User: The target is human Tankyrase-1: SNAERKEGEVAGLDMNISQFLKSLGLEHLRDIFETEQITLRVLADMGHEELKEIGINAYGHRHKLIKGVERLLGGQQGT

The starting antibody Fv, with heavy (HC) and light (LC) chains each numbered sequentially: VH: EVQLVESGGGLVKPGGSLKLSCAASGFTFSKYEMSWVRQSPEKRLEWVATILANGNNTYYPDSVKGRFTISRDNAKNTLYLQMSSLRSDDTAIYYCTRFTDDRDPEYYWGQGTILTVSS VL: DIVVTQSPKFMSTSAGDRVSITCKARQDLESFVNWYQQKPGQSPKLLIYRASNRYTGVPDRFTGSGSGTDFTLTISSVQSEDVADYFCQQYFYSPTTFGAGTKLELK

Folding the sequences together gives this model.
Amino acid sequence: SNAERKEGEVAGLDMNISQFLKSLGLEHLRDIFETEQITLRVLADMGHEELKEIGINAYGHRHKLIKGVERLLGGQQGT
Amino acid sequence: EVQLVESGGGLVKPGGSLKLSCAASGFTFSKYEMSWVRQSPEKRLEWVATILANGNNTYYPDSVKGRFTISRDNAKNTLYLQMSSLRSDDTAIYYCTRFTDDRDPEYYWGQGTILTVSS
Amino acid sequence: DIVVTQSPKFMSTSAGDRVSITCKARQDLESFVNWYQQKPGQSPKLLIYRASNRYTGVPDRFTGSGSGTDFTLTISSVQSEDVADYFCQQYFYSPTTFGAGTKLELK
């Protein structure tokens, strides 16, 4: 769809959460996301505080998740 | 100007308890997560507790879990660390810290308060 | 917990020398390493964040470099006020952990 291909983005928020995590090298976090039922669309509304609340305690992991979503929303060139 | 001022340190026997306080000023305390970091006599730095802004989420490493409780009073702009079952290896300078997660991170440390656990 | 191994433990140097301190891990930390300076009687102060970014007010003689498993703090011309302990910190994994420190002294 239009949302998935804006300005060179690979995929939009329709991407499977597992595929997204794998693309960031964070597949080990999949169980947390599945347990909390966090879809990529839900993740797009989460900041550092919300991510800590579900148990993503490492800043580096949260930073990658947030920046990864920003790329999908067309905030940066490429992935 | 952001200021973090710790107090409440002292000498305690093993097995004892002590509560540290950190008075915060120069920012809207209730909007920020806060942490405690300690430094041993050997200069080893260790994170020991974090409390989120809402006061309902707390996190600890295994070394202190079950013995330390971080809390906050947002009306008094004060952070606390209740320590119990103290051991000699809890001897350290305890720092109150405010670290932020934005693009221009802010890293504030208090001056520290000293806990000595000794027979 | 993730171990970050800092070396050297002690460094004795002359004013004006170029010095380097290393911080290594077995795990890929990407760029999530900070460097701190702690002068005698003071709390730690941030020097470098995200491996290579100087914090506000830090002199340009302090440079951070590296990514992945190997990180370096370089002081291009040591000044007398640089006598301090230096620490690295990884914050890619929870819990965040610190190196054991490097004490920098002048001859």
């Amino acid at each position: 769809s239009n949302a998935e291909r804006k300005e060179g983005e690979v995929a939009g928020l329709d991407m499977n959460i597992s595929q997204f995590l794998k693309s960031l090298g964070l597949e080990h976090l999949r169980d947390i996301f599945e347990t909390e039922q966090i879809t990529l669309r839900v993740l797009a509304d989460m900041g550092h505080e919300e991510l800590k609340e579900i148990g993503i305690n490492a800043y580096g992991h949260r930073h990658k998740l947030i920046k990864g979503v920003e790329r999908l929303l067309g905030g940066q060139q490429g992935t | 100007e952001v200021q973090l001022v710790e107090s409440g340190g002292g000498l305690v026997k093993p097995g004892g308890s002590l509560k540290l306080s950190c008075a915060a000023s120069g920012f809207t305390f209730s909007k920020y997560e806060m942490s405690w970091v300690r430094q041993s006599p050997e200069k080893r730095l260790e994170w020991v507790a974090t409390i989120l802004a809402n006061g309902n989420n707390t996190y600890y490493p295994d070394s202190v879990k079950g013995r330390f409780t971080i809390s906050r009073d947002n009306a008094k702009n004060t952070l606390y660390l209740q320590m119990s079952s103290l051991r000699s290896d809890d001897t350290a300078i305890y720092y109150c810290t405010r670290f932020t997660d934005d693009r221009d991170p802010e890293y504030y440390w208090g001056q520290g308060t000293i806990l000595t656990v000794s027979s | 917990d993730i171990v970050v191994t800092q070396s050297p433990k002690f460094m004795s140097t002359s004013a004006g020398d170029r010095v380097s301190i290393t911080c290594k891990a077995r795990q890929d930390l990407e760029s999530f390493v900070n460097w701190y300076q702690q002068k005698p009687g003071q709390s730690p102060k941030l020097l470098i964040y995200r491996a290579s970014n100087r914090y506000t007010g830090v002199p340009d003689r302090f440079t951070g470099s590296g990514s992945g498993t190997d990180f370096t703090l370089t002081i291009s011309s040591v000044q007398s006020e640089d006598v301090a302990d230096y620490f690295c910190q990884q914050y890619f994994y929870s819990p965040t952990t610190f190196g054991a420190g490097t004490k920098l002294e002048l001859k």

Reply: Every structure and effect on binding here is a computational prediction, not a measurement.

User: LC Phe32 rests against target Tyr59, Gly60 and His63. Does mutating phenylalanine 32 to tryptophan weaken the interaction?

Reply: Yes, the predicted interaction weakens, so the starting design stays. The variant has no reliable placement on the target, perhaps because the indole is too bulky here.

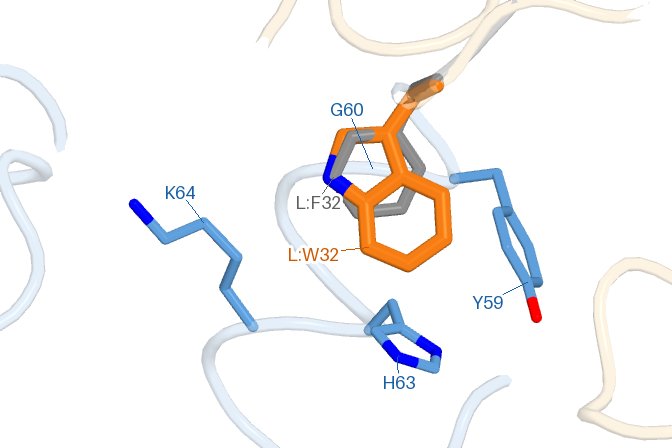
LC phenylalanine 32 to tryptophan, overlaid on the earlier pose near target Tyr59, Gly60, His63 and Lys64 (old side chain gray, new orange, target blue). Here and below, any dashes link polar atoms that lie close in one sampled model; the text goes by what most predictions agree on, which may be fewer bonds.

User: Evaluate the effect on affinity of mutating that same LC phenylalanine 32 to tyrosine.

Reply: Predicted affinity increases, making this the best design so far. Tyr32 lies against target Gly60, His63 and Lys64 and hydrogen-bonds to His63. Adding a hydroxyl to the same ring probably explains the gain, which comes even though HC Asp101 loses its salt bridges to target Lys52 and Arg62.

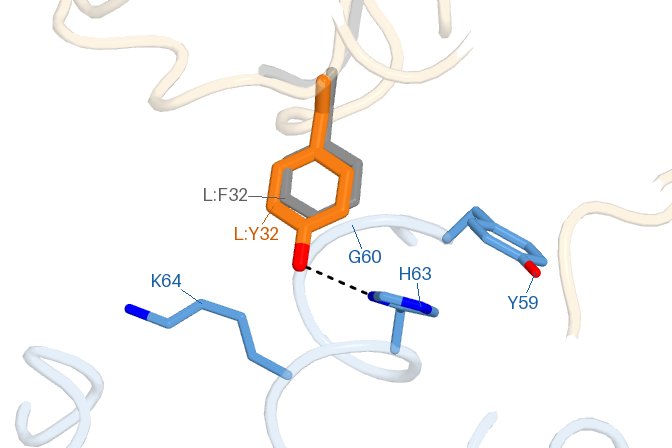
LC phenylalanine 32 to tyrosine, with target Tyr59, Gly60, His63 and Lys64.

User: HC Ala53 makes a backbone hydrogen bond to target Glu49. LC Phe92 contacts target Gly60, His61 and Lys64, with a backbone hydrogen bond to His61. Do HC alanine 53 to proline, LC tyrosine 32 to phenylalanine and LC phenylalanine 92 to aspartate together give better affinity?

Reply: No, predicted affinity is far poorer, and the variant is dropped. Its binding mode is uncertain. It gives up a backbone NH, a hydroxyl and an aromatic ring, and any of these could matter.

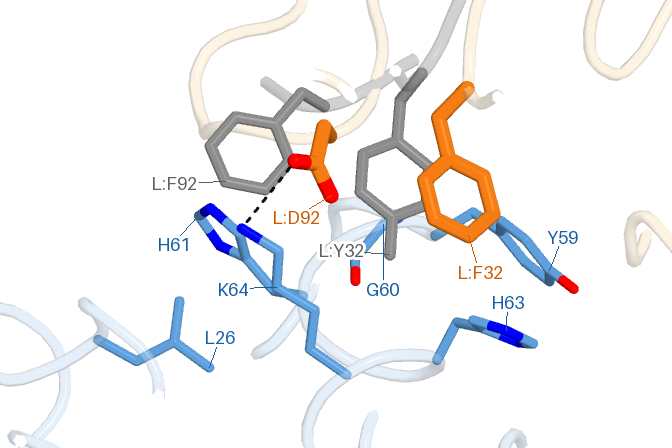
LC phenylalanine 92 to aspartate and tyrosine 32 to phenylalanine, with target Gly60, His61, His63 and Lys64.

User: HC Thr50 only grazes target Lys52. How does threonine 50 to tryptophan compare with the best design so far?

Reply: It probably underperforms and is not kept. No dependable pose emerges, and there may be too little room for so large a ring.

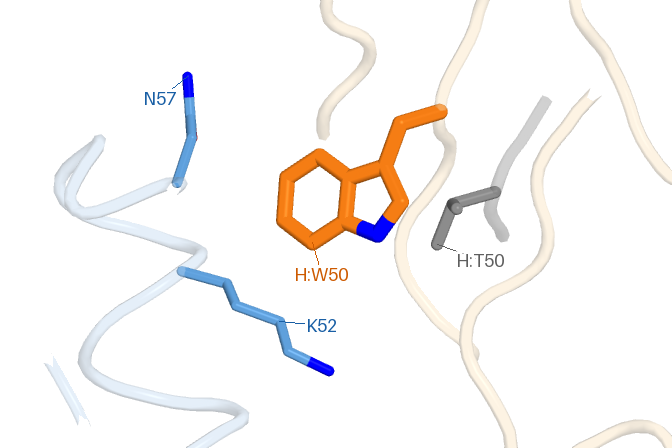
HC threonine 50 to tryptophan, with target Lys52 and Asn57.

User: Does LC phenylalanine 92 to arginine alone, at the contact with target Gly60, His61 and Lys64, retain, exceed or fall short of the current binding?

Reply: It is predicted to fall far short, so Phe92 stays. The complex cannot be modelled with confidence. Arginine likely loses the ring's packing while bringing positive charge near target Lys64.

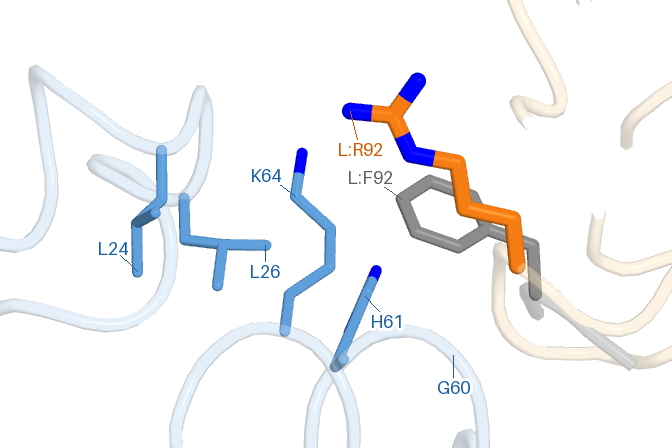
LC phenylalanine 92 to arginine, with target Leu26, Gly60, His61 and Lys64.

User: Does mutating that LC phenylalanine 92 to threonine weaken the interaction?

Reply: Yes, the predicted interaction is much weaker, again without a trustworthy pose, and Phe92 remains. Threonine is small and neutral, which suggests that losing the ring is costly regardless of charge.

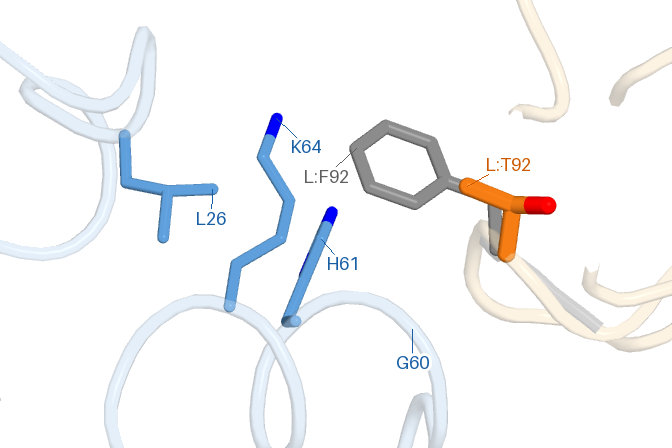
LC phenylalanine 92 to threonine, with target Leu26, Gly60, His61 and Lys64.

User: HC Asn57 brushes target Glu53, and LC Glu30 forms a salt bridge with target Lys64. LC Tyr91 contacts target Tyr59 and bonds backbone to backbone with Gly60. Evaluate HC asparagine 57 to alanine with LC glutamate 30 to asparagine, tyrosine 91 to leucine and phenylalanine 92 to histidine.

Reply: Predicted affinity decreases sharply, and none of these is kept. The placement is unresolved. Replacing Phe92 could be enough to explain it, though removing the acid at LC 30 may contribute.

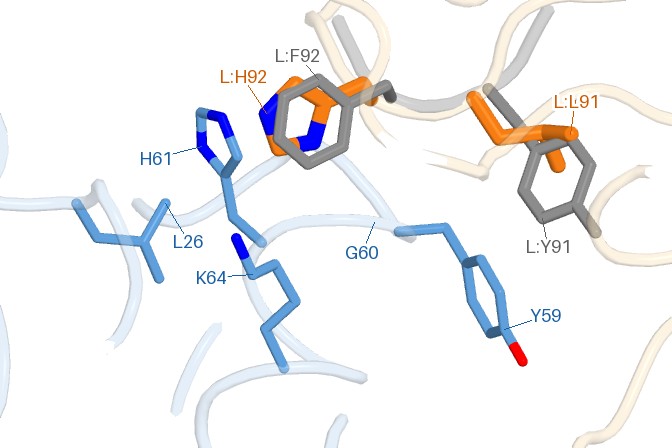
LC phenylalanine 92 to histidine and tyrosine 91 to leucine, with target Tyr59, Gly60, His61 and Lys64.

User: Does LC tyrosine 91 to threonine alone, beside target Tyr59 and Gly60, give better affinity?

Reply: Yes, predicted affinity is better, and this becomes the best design so far. Thr91 keeps both the Tyr59 contact and the backbone bond to Gly60. LC Tyr32 now reaches target Tyr59 too, while HC Asp102 loses a backbone bond to it. Removing the ring at 91 may let neighbouring residues settle closer.

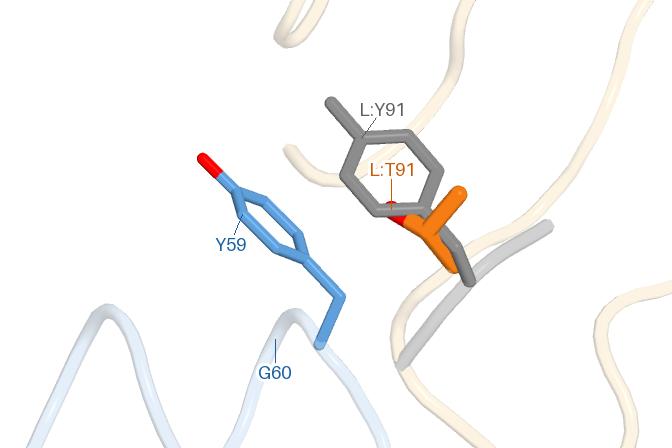
LC tyrosine 91 to threonine, with target Tyr59 and Gly60.

User: HC Asn54 has no consistent contact, HC Tyr59 leans on target Lys52 and hydrogen-bonds to its backbone, and LC Glu30 pairs with target Lys64. How do HC asparagine 54 to arginine, HC tyrosine 59 to asparagine and LC glutamate 30 to aspartate fare together?

Reply: They probably outperform the best design so far, and all three carry forward. LC Asp30 keeps the salt bridge, HC Asn59 just grazes target Asn57, and HC Arg54 finds no steady partner. LC Tyr93 gains contact with target His61, while HC Ala53 loses its bond to target Glu49. These contacts do not clearly explain the gain.

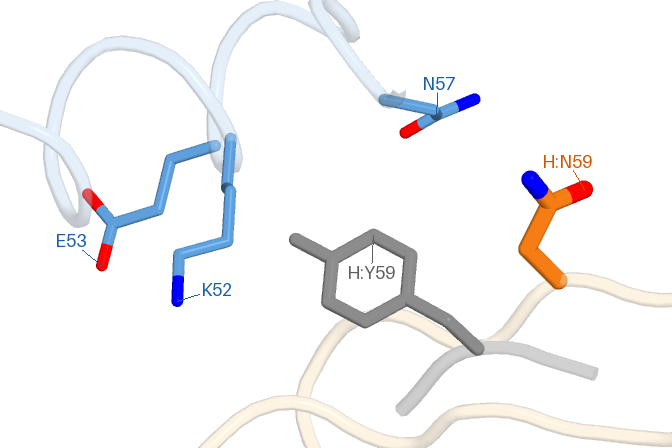
HC tyrosine 59 to asparagine, with target Lys52, Glu53 and Asn57.

User: HC Glu33 forms a salt bridge with target Lys52. In this design HC Asp101 pairs with target Lys52 and Arg62 and contacts His48 and Tyr59. LC Thr91 and Tyr93 meet target Tyr59 and His61, respectively. Does binding hold up with HC glutamate 33 to leucine and aspartate 101 to glutamate, plus LC threonine 91 to tyrosine and tyrosine 93 to phenylalanine?

Reply: It falls far short in the prediction, so the variant is discarded. HC Leu33 and Glu101 only skim the target. Both mutated LC positions keep their contacts, but LC Tyr32 loses target Tyr59. Leaving target Lys52 with neither acidic partner is a plausible cause, despite new hydrogen bonds elsewhere.

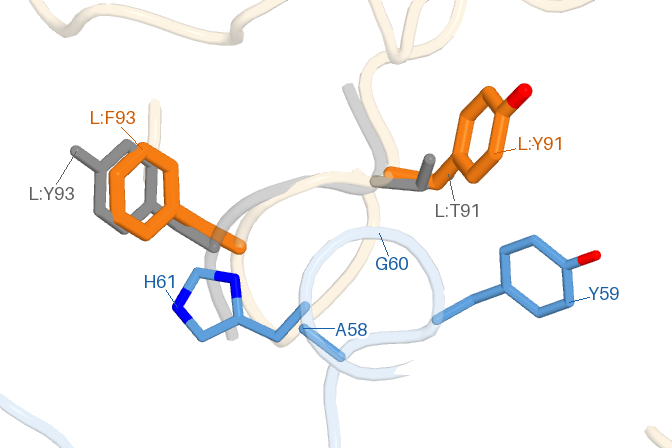
LC threonine 91 to tyrosine and tyrosine 93 to phenylalanine, with target Ala58, Tyr59, Gly60 and His61.

User: HC Leu52 sits against target Lys52, while LC Asp30, Tyr32 and Phe92 engage the target's Tyr59 to Lys64 stretch. Does HC leucine 52 to tyrosine, with LC aspartate 30 to serine, tyrosine 32 to phenylalanine and phenylalanine 92 to serine, weaken the interaction?

Reply: Yes, it is predicted to weaken greatly, and the variant is set aside. No convincing pose is found. The lost salt bridge, hydroxyl and Phe92 ring are all possible causes.

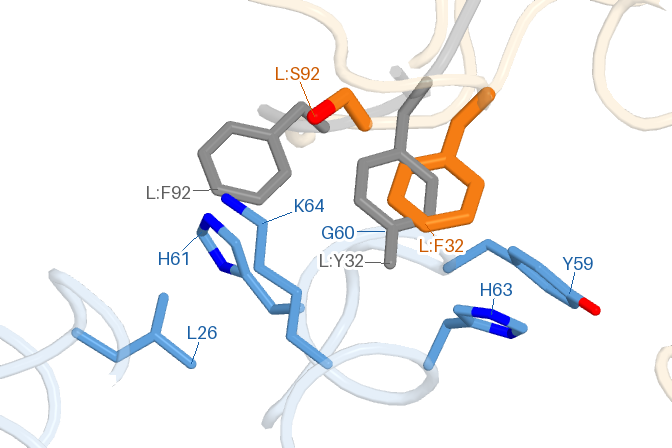
LC tyrosine 32 to phenylalanine and phenylalanine 92 to serine, with target Gly60, His61, His63 and Lys64.

User: At the contacts with target Lys52, take HC glutamate 33 to lysine and leucine 52 to phenylalanine. At the Tyr59 to Lys64 stretch, add LC tyrosine 32 to phenylalanine and phenylalanine 92 to methionine. What happens to affinity?

Reply: Predicted affinity drops steeply, and nothing carries forward. The binding mode is unclear. HC Lys33 could repel target Lys52, and methionine may be a poor substitute for a flat ring, but the effects cannot be separated.

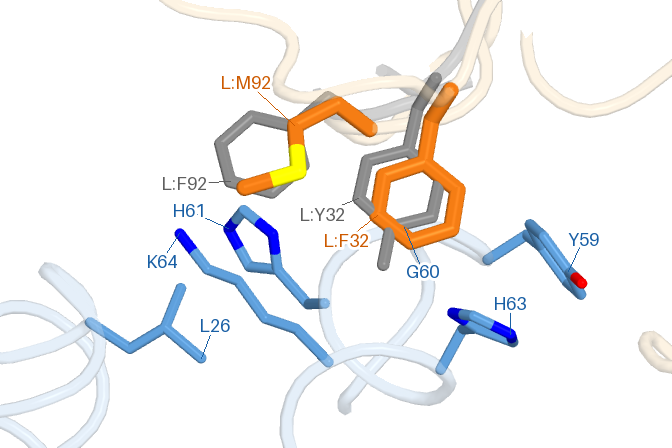
LC phenylalanine 92 to methionine and tyrosine 32 to phenylalanine, overlaid on the earlier pose near target Gly60, His61, His63 and Lys64.

User: HC Asn57 lightly touches target Lys52 and Glu53, and HC Asp101 holds its salt bridges. LC Thr91 meets target Tyr59 and Gly60, and LC Ser94 contacts target Asn57. Do HC asparagine 57 to histidine and aspartate 101 to tyrosine, with LC threonine 91 to glutamate and serine 94 to aspartate, give better affinity?

Reply: Yes, predicted affinity is better, and this is now the best design so far. HC His57 packs against target Lys52 and Glu53 and hydrogen-bonds to the Lys52 backbone. HC Tyr101 gives up the salt bridges but stays against target Tyr59. LC Glu91 bonds backbone to backbone with target Tyr59 and Gly60, and LC Asp94 hydrogen-bonds to target Asn57. The added bonds may outweigh the lost charge pairs, though no single mutation can be credited.

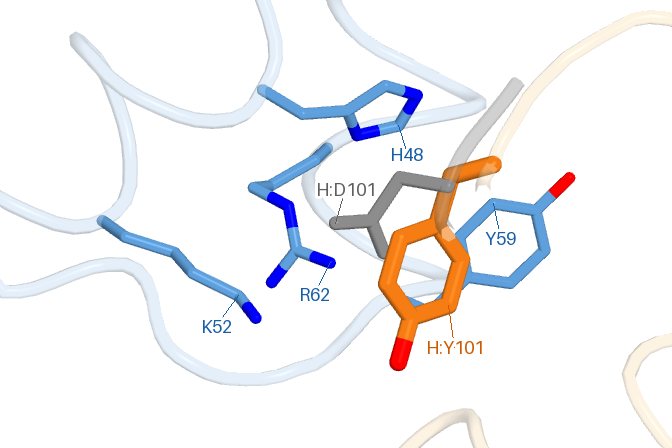
HC aspartate 101 to tyrosine, with target His48, Lys52, Tyr59 and Arg62.

User: HC Asn59 grazes target Asn57, LC Tyr32 bonds to target His63, and LC Phe92 covers target Gly60, His61 and Lys64. Evaluate HC asparagine 59 to serine with LC tyrosine 32 to tryptophan and phenylalanine 92 to tyrosine.

Reply: It probably underperforms by a wide margin and is not kept. Its pose is unreliable. Tryptophan at LC 32 was already unfavorable alone, so the cost of Tyr92 itself is unknown.

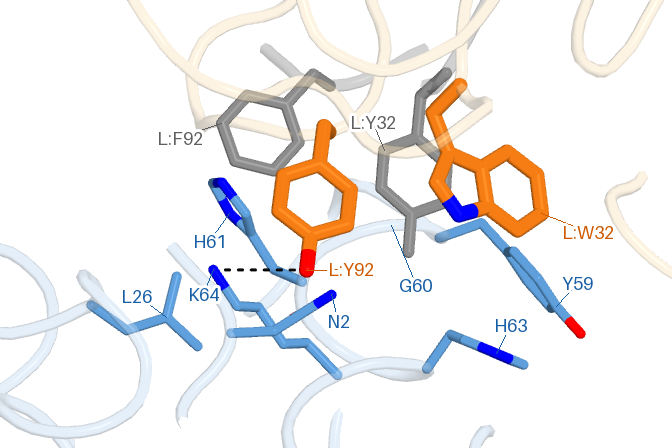
LC phenylalanine 92 to tyrosine and tyrosine 32 to tryptophan, with target Gly60, His61, His63 and Lys64.

User: HC Arg103 sits near the like charge of target Lys67. Does arginine 103 to tyrosine retain, exceed or fall short of the current binding?

Reply: It roughly retains the predicted binding, so Arg103 stays. Tyr103 makes only a glancing contact with Lys67, suggesting that any repulsion there matters little.

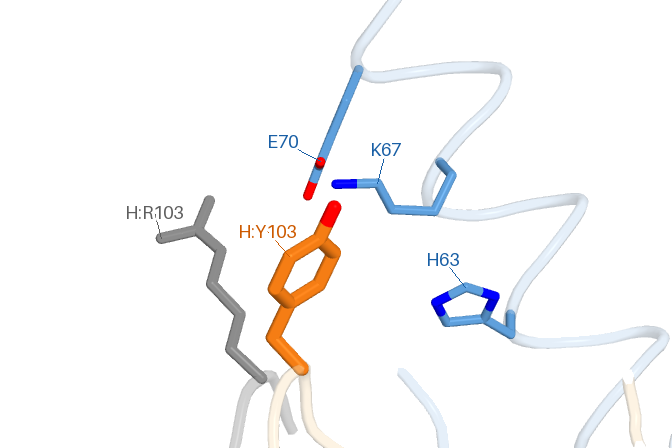
HC arginine 103 to tyrosine, with target His63, Lys67 and Glu70.

User: Which design is best overall?

Reply: The one carrying HC Arg54, His57, Asn59 and Tyr101 with LC Asp30, Tyr32, Glu91 and Asp94. Its interface is confidently modelled, and it is predicted to bind far better than the start: VH: EVQLVESGGGLVKPGGSLKLSCAASGFTFSKYEMSWVRQSPEKRLEWVATILARGNHTNYPDSVKGRFTISRDNAKNTLYLQMSSLRSDDTAIYYCTRFTYDRDPEYYWGQGTILTVSS VL: DIVVTQSPKFMSTSAGDRVSITCKARQDLDSYVNWYQQKPGQSPKLLIYRASNRYTGVPDRFTGSGSGTDFTLTISSVQSEDVADYFCQQEFYDPTTFGAGTKLELK

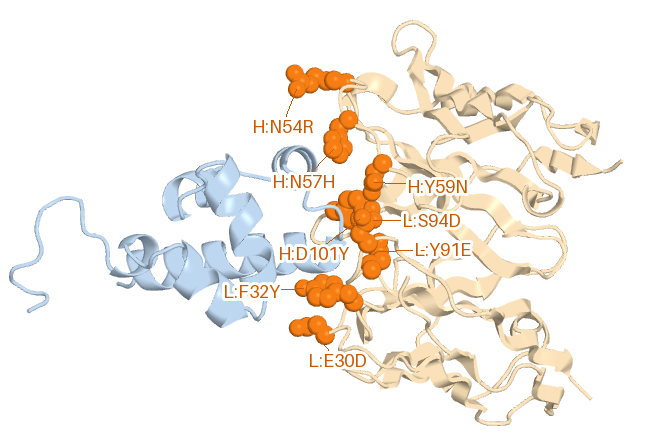
The final complex, with the target pale blue, the binder pale orange and side chains that differ from the start as orange spheres.

User: What does this target want from a binder?

Reply: The predictions favor two aromatic residues against the target helix from Tyr59 to Lys64: phenylalanine at LC 92 and tyrosine at LC 32, which bonds to His63. LC 91 supplies backbone hydrogen bonds and needs no ring. The favored designs keep acids at LC 30 and HC 33, facing target Lys64 and Lys52.

In the final model, HC Leu52 and His57 pack around target Lys52 and Glu53, HC Arg54 forms a salt bridge with Glu53, and LC Asp94 bonds to target Asn57. The support for His57, Arg54 and Asp94 comes only from combined mutations. The salt bridges from HC 101 appear dispensable in that setting, and HC 103 accepts arginine or tyrosine.

The predictions argue against tryptophan at LC 32 or HC 50, against stripping both acidic partners from target Lys52, and above all against replacing LC Phe92, since every variant that does so fares far worse.